Designing a minibinder against a Strongyloides DUF1359 protein

The target is a DUF1359 domain-containing protein from Strongyloides stercoralis, possibly just one domain of it.

Target sequence: MASSKVYKTSPDFVKKIKELILLEKERQTLINELDIYLIGLRDSMRHIVELEAEKMGVCWPSSLEERGYRDISITFVLSGLTKCEELINRIKKNYNMSKKLEELLKKC

The site is helical, with hydrophobic target residues such as I31, L38, M45, L81 and I88 among charged ones such as E24, D35, E85 and K92. The minibinder meets it with two helices.

Starting binder: GPTREELKRMLKQAMRTRRALIQRLEEFRRRLKAFRAAKEAAGDKNEELEEKMMRVISQIDEVIKQLKEQLREIASLYRALDQ

Computed backbone of the complex, before any changes:
Amino acid sequence: MASSKVYKTSPDFVKKIKELILLEKERQTLINELDIYLIGLRDSMRHIVELEAEKMGVCWPSSLEERGYRDISITFVLSGLTKCEELINRIKKNYNMSKKLEELLKKC
Amino acid sequence: GPTREELKRMLKQAMRTRRALIQRLEEFRRRLKAFRAAKEAAGDKNEELEEKMMRVISQIDEVIKQLKEQLREIASLYRALDQ
Repeated sequence: MASSKVYKTSPDFVKKIKELILLEKERQTLINELDIYLIGLRDSMRHIVELEAEKMGVCWPSSLEERGYRDISITFVLSGLTKCEELINRIKKNYNMSKKLEELLKKC
Repeated sequence: GPTREELKRMLKQAMRTRRALIQRLEEFRRRLKAFRAAKEAAGDKNEELEEKMMRVISQIDEVIKQLKEQLREIASLYRALDQ
């Protein structure tokens, strides 16, 4: 064999690989942002569960203060989930672009 | 331009990155499912929260499926470079 390069290192092939790497880095950044929201959501979700379990186990009258605090925590969880949806949609868009590039690389 | 070995290294890193992303998403999905189960057991009825959690779980399942498909494709490209 005159060349050990089964896949030529043409400028087009190199460009596509570089674009795939950039899309991958962007996706990792989006996942890191999602992780930040997951951490904040974990604390709020745990707090809500602990309050609900305490109510069931003790059977005590709920205070206006405790109910108000739980409602704020639920609102925070809803807002955080909305942000998670936005990030997930961006990840899906990134995936679609990556899939197109991977398919083009197969034709090389 | 990159050599054959550099391309193989890039593809292997892409596979590692996707495996890590899948693991993170699976953990988040488990946490959401556990939260839903705890709220159901407590009898707390919040339709908006339930719907949003179900939608997010479904979307995460889609992304995980897509990443697993990409892993298979990248692995195929990696094997082709080995020949």

The structures here are models, so every effect on binding is a prediction rather than a measurement. All mutations are in the binder, and each candidate is compared with the working design, the best so far.

1. What does F28R in helix 1 do? Prediction: Computed binding goes up sharply. F28 lay against target L38, L41 and C84, whereas R28 touches target L38 and I39 and forms a salt bridge with D35. Pairing with that acid plausibly helps, though the binder also shifts position. F28R enters the working design.

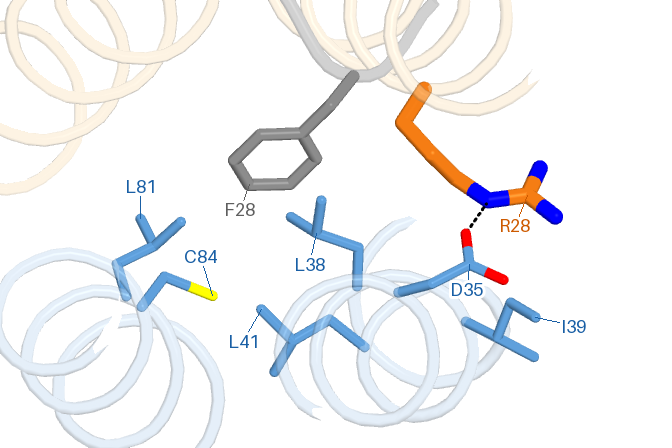
F28R near target D35, L38 and I39, with the old side chain gray, the new one orange and target residues blue. Dashes in these pictures mark polar contacts in a single prediction; some don't hold up in repeat predictions, and the text doesn't count them.

2. How does K39Y in helix 1 fare? Prediction: The candidate outperforms in silico. Lysine only grazed target V49, while tyrosine rests on target I48, suggesting that a ring suits this hydrophobic patch. K39Y is kept.

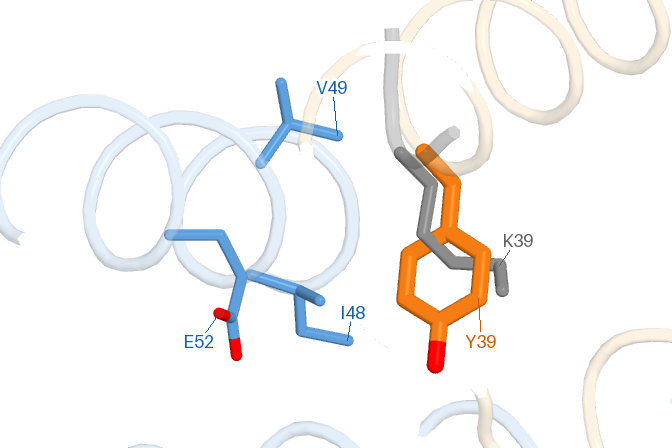
K39Y beside target I48, V49 and E52.

3. What follows from L21I in helix 1 plus M53Y in helix 2? Prediction: The modelled interaction gets much weaker. Binder position 21 still touches target Q28 and I31, while position 53 trades a faint contact with target L81 for packing on M45. Binder R18 and R28 lose some packing. The bulky tyrosine may disturb the fit, but neither mutation is tested alone. Both are dropped.

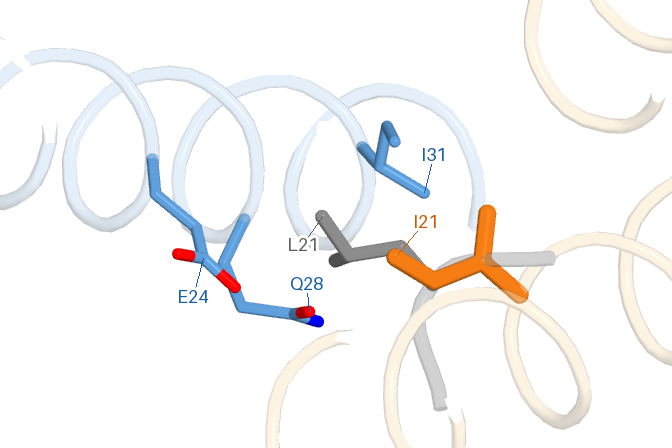
L21I beside target E24, Q28 and I31.

4. Does T17N in helix 1 matter? Prediction: Computed binding stays about level. Threonine touched target E24 and Q28, and asparagine keeps only Q28, while binder L32 gains target M45. The working design retains T17.

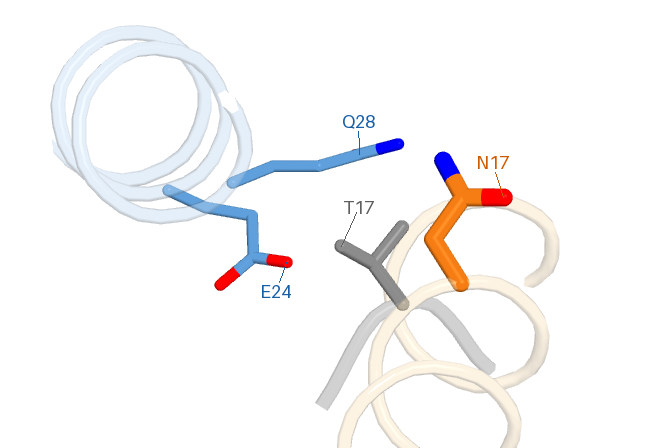
T17N with target E24 and Q28.

5. What about Q59L in helix 2? Prediction: This candidate is predicted to bind worse. Leucine keeps target I88 and adds E85, but binder K52 loses its contact with target L78 and its hydrogen bond to T82. Such losses may outweigh the gains, which include a salt bridge from binder E73 to target K99. Q59 stays.

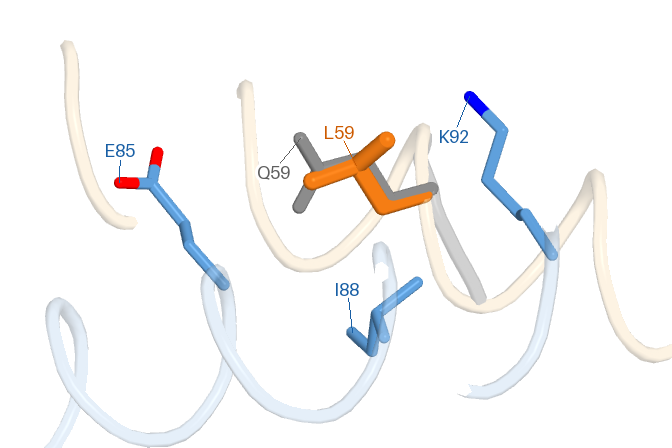
Q59L near target E85, I88 and K92.

6. How does V56Y in helix 2 compare? Prediction: It underperforms badly in silico. Tyrosine keeps valine's contacts with target L81 and E85, adds I88 and hydrogen-bonds to the target backbone at L81 and T82. These contacts do not explain the decline. V56 is retained.

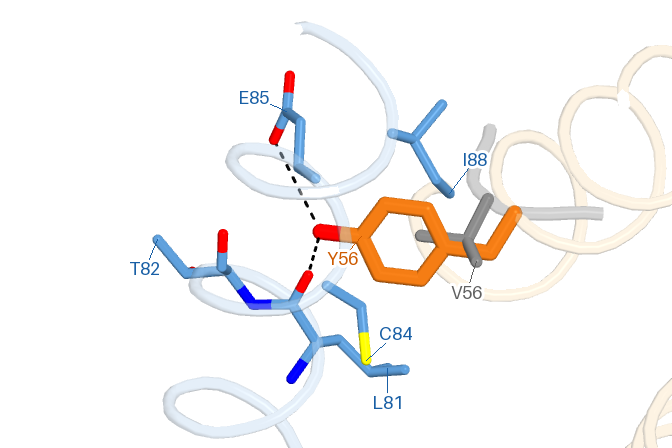
V56Y among target L81, T82, E85 and I88.

7. What happens with V56P? Prediction: Computed binding goes down steeply. Valine sat against target L81 and E85, but with proline the binder cannot be placed reliably. Proline lacks the backbone NH needed for helical hydrogen bonding and probably disrupts helix 2. It is discarded.

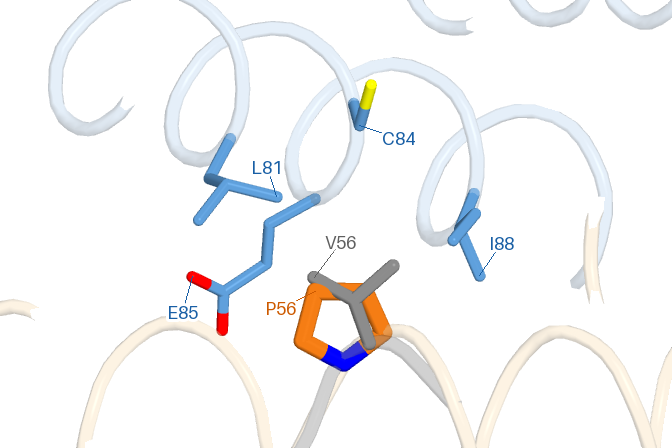
V56P with target L81, C84, E85 and I88.

8. What is the effect of E48L in helix 2? Prediction: The modelled interaction is essentially unchanged. Both side chains touch target L78, so a more hydrophobic one apparently adds little. E48 remains.

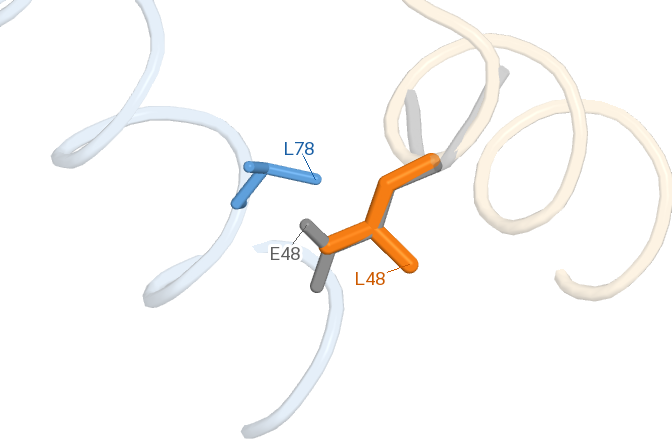
E48L next to target L78.

9. How does V56F in helix 2 fare? Prediction: It performs about equally in silico. The ring keeps target L81, gives up E85 and reaches L34, L38, C84 and I88, while binder R18 and R28 lose some packing. Since phenylalanine is tolerated, tyrosine's trouble may lie in its hydroxyl more than its ring. V56 stays.

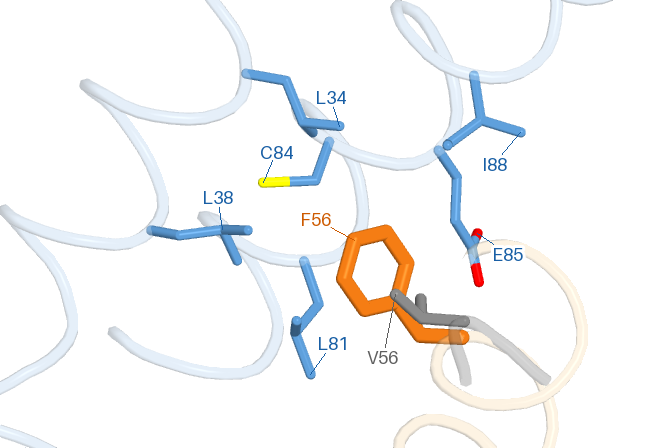
V56F among target L34, L38, L81, C84 and I88.

10. What do K52Q and V63T do together in helix 2? Prediction: Computed binding holds roughly steady. Q52 loses target L78, keeps L81 and the hydrogen bond to T82, and adds one to E85. T63 only brushes target I91, where valine packed. Gains and losses may cancel, and neither mutation is kept.

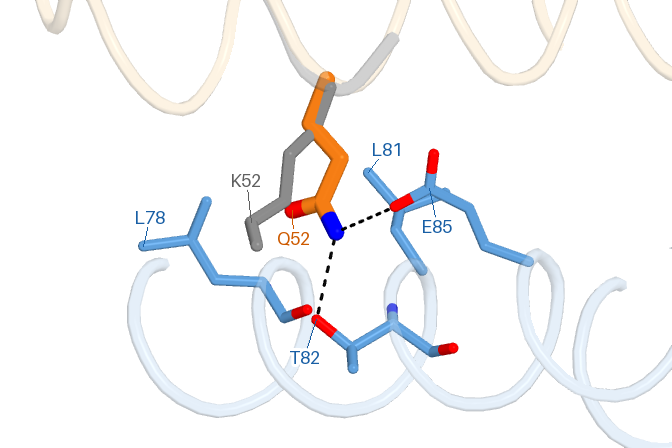
K52Q near target L78, L81, T82 and E85.

11. What comes of pairing L21R with R28H in helix 1? Prediction: The modelled interaction gets stronger. R21 preserves leucine's packing on target Q28 and I31 and adds a hydrogen bond to Q28. H28 replaces the salt bridge to target D35 with a hydrogen bond, still touching L38 and I39. Binder L32 and I60 also gain hydrophobic contacts, while M10, T17 and R18 lose packing. Hydrogen bonding combined with packing may suit this mixed surface, but the credit cannot be divided. Both join the working design.

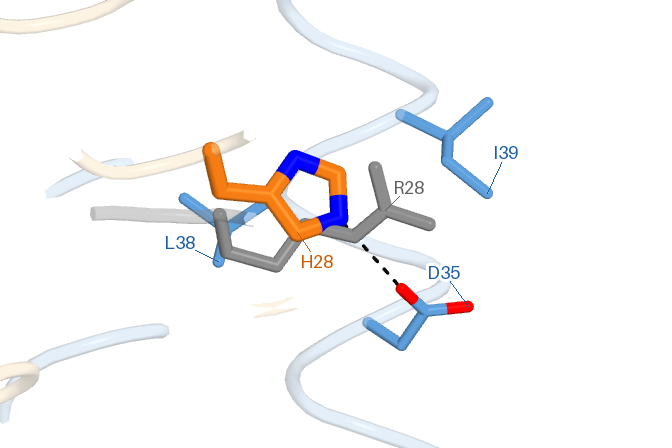
R28H beside target D35, L38 and I39.

12. How about F35H in helix 1 with V63L in helix 2? Prediction: Binding is expected to be much the same. H35 keeps target M45 but exchanges I48 and V49 for R42 and R46. L63 holds target I91 and loses I31 and I88. New contacts, including a hydrogen bond from binder H28 to target R42, may compensate. Neither mutation is adopted.

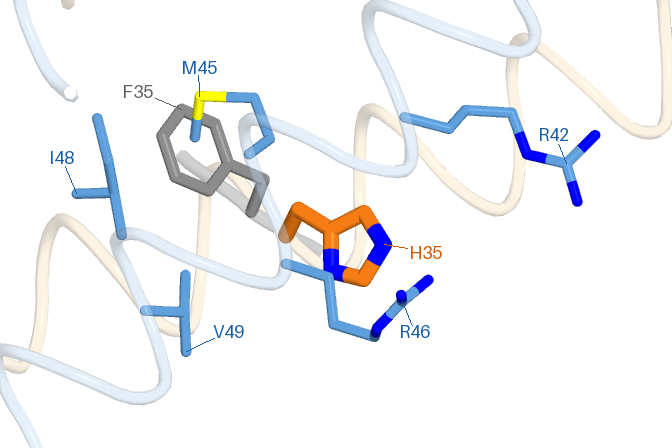
F35H among target R42, M45, R46, I48 and V49.

13. What does A42L in helix 1 do? Prediction: Computed binding hardly moves. The contact switches from target E52 to V49, apparently an even trade. A42 remains.

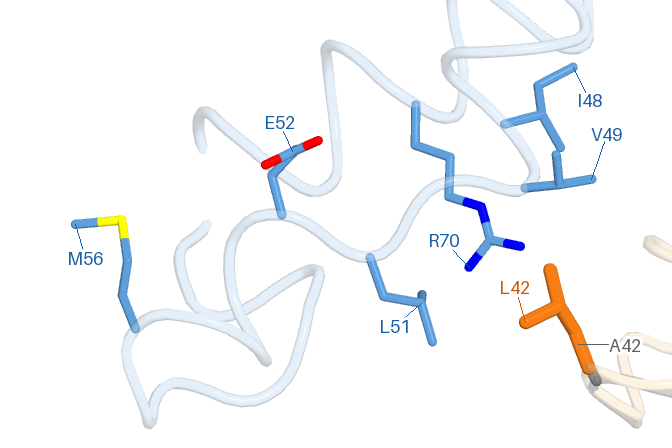
A42L near target V49 and E52.

14. What follows from Y39W in helix 1 and L67M in helix 2? Prediction: The pair underperforms in silico. Like their predecessors, W39 touches target I48 and M67 touches target I31. Binder K52 loses a salt bridge to target E85, which may contribute, though neither mutation can be singled out. Both are dropped.

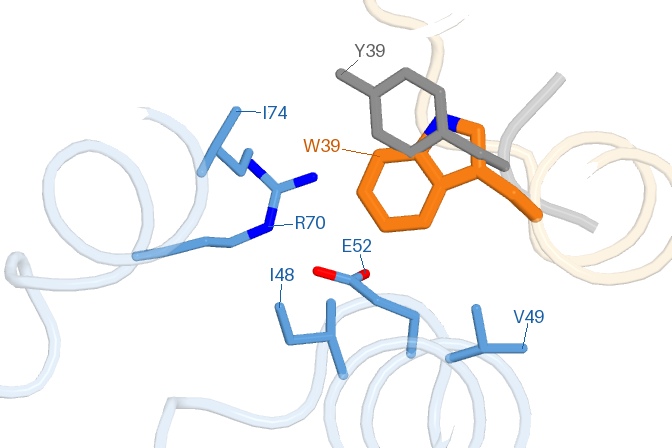
Y39W near target I48, V49 and E52.

15. How do R21I in helix 1 and Q66F in helix 2 fare? Prediction: Computed binding goes down. I21 keeps target I31 but loses the packing and hydrogen bond with Q28. F66 keeps target Y95 and adds R27. Elsewhere, binder Q70 loses its hydrogen bond to target E24, and binder R18 nears the like-charged target R27. These polar changes may be the cost, with either mutation responsible. Neither is kept.

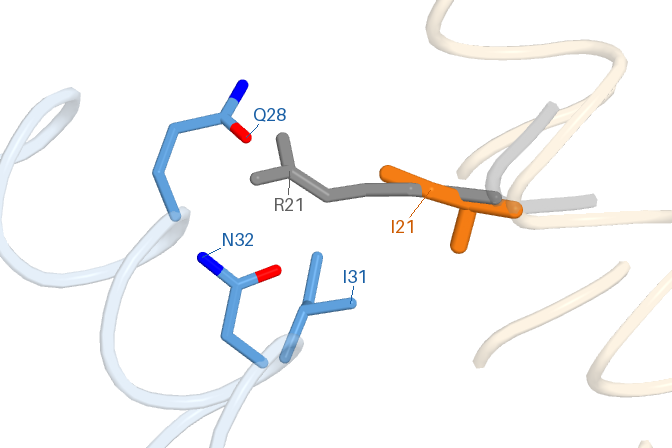
R21I beside target Q28, I31 and N32.

16. What happens with R18Q plus H28R in helix 1? Prediction: The candidate is predicted to bind about as well. Q18 gives up the salt bridge to target E24, while R28 makes one with target D35 in place of histidine's hydrogen bond. The binder also repositions, gaining contacts near its N-terminus and losing others. The working design stands.

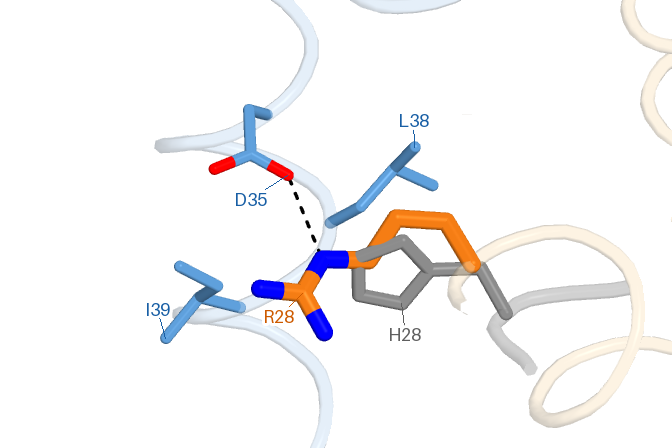
H28R with target D35, L38 and I39.

17. What is the effect of E73S in helix 2? Prediction: The modelled interaction stays similar. Glutamate paired with target K99 but also sat near target E102, and serine makes no lasting contact. Removing an attraction and a repulsion together may balance out. E73 stays.

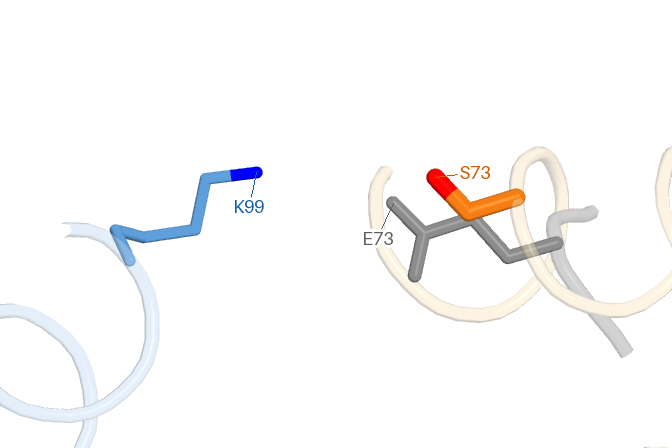
E73S near target K99.

18. How does L25E in helix 1 compare? Prediction: It roughly ties in silico. Leucine only skimmed target I31, L34 and L38. Glutamate puts a negative charge near target D35, perhaps offset by a new salt bridge between that residue and binder R21. L25 is retained.

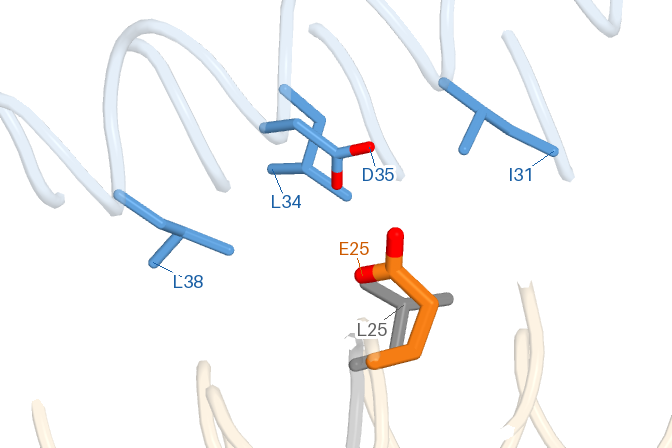
L25E near target I31, L34, D35 and L38.

The best design is candidate 11, which carries L21R, F28H and K39Y relative to the start. Its predicted binding is much stronger than the starting binder's, and its interface is modelled with confidence.

Final binder: GPTREELKRMLKQAMRTRRARIQRLEEHRRRLKAFRAAYEAAGDKNEELEEKMMRVISQIDEVIKQLKEQLREIASLYRALDQ

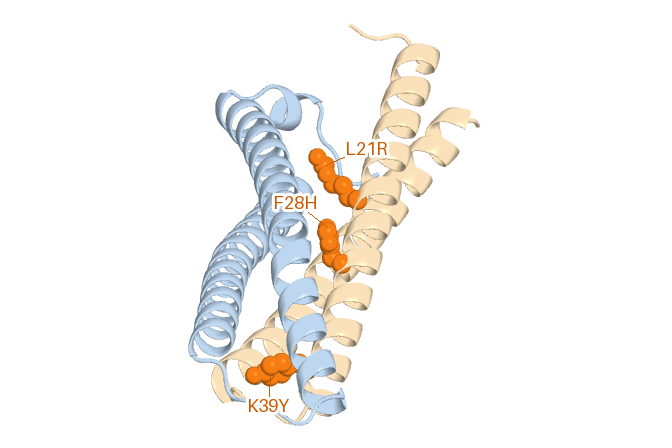
The final complex, with the target pale blue, the binder pale orange and side chains that differ from the start as orange spheres.

On binder helix 1, the predictions favor a residue at 28 that offers target D35 a polar partner while packing on L38 and I39, as histidine and arginine do. They also favor tyrosine at 39, against target I48. Arginine at 21, which hydrogen-bonds to target Q28, is supported only as part of a pair. Binder R18 and R24 pair with target E24 and D35, while binder L32 and F35 cover the patch around target M45.

On helix 2, the favored design sets hydrophobic residues at 49, 56, 60, 63 and 67 against target L78, L81, L38, I88 and I31. Alongside them, binder K52 and R55 pair with target E85, and binder E62 with target K92. Position 56 accepts valine or phenylalanine, and glutamine is preferred to leucine at 59. Positions 17, 25, 42, 48 and 73 tolerate the substitutions tried.

The predictions argue against proline or tyrosine at 56, and against the pairs L21I with M53Y, Y39W with L67M, and R21I with Q66F. Extra bulk or extra contacts alone do not reliably strengthen modelled binding to this target.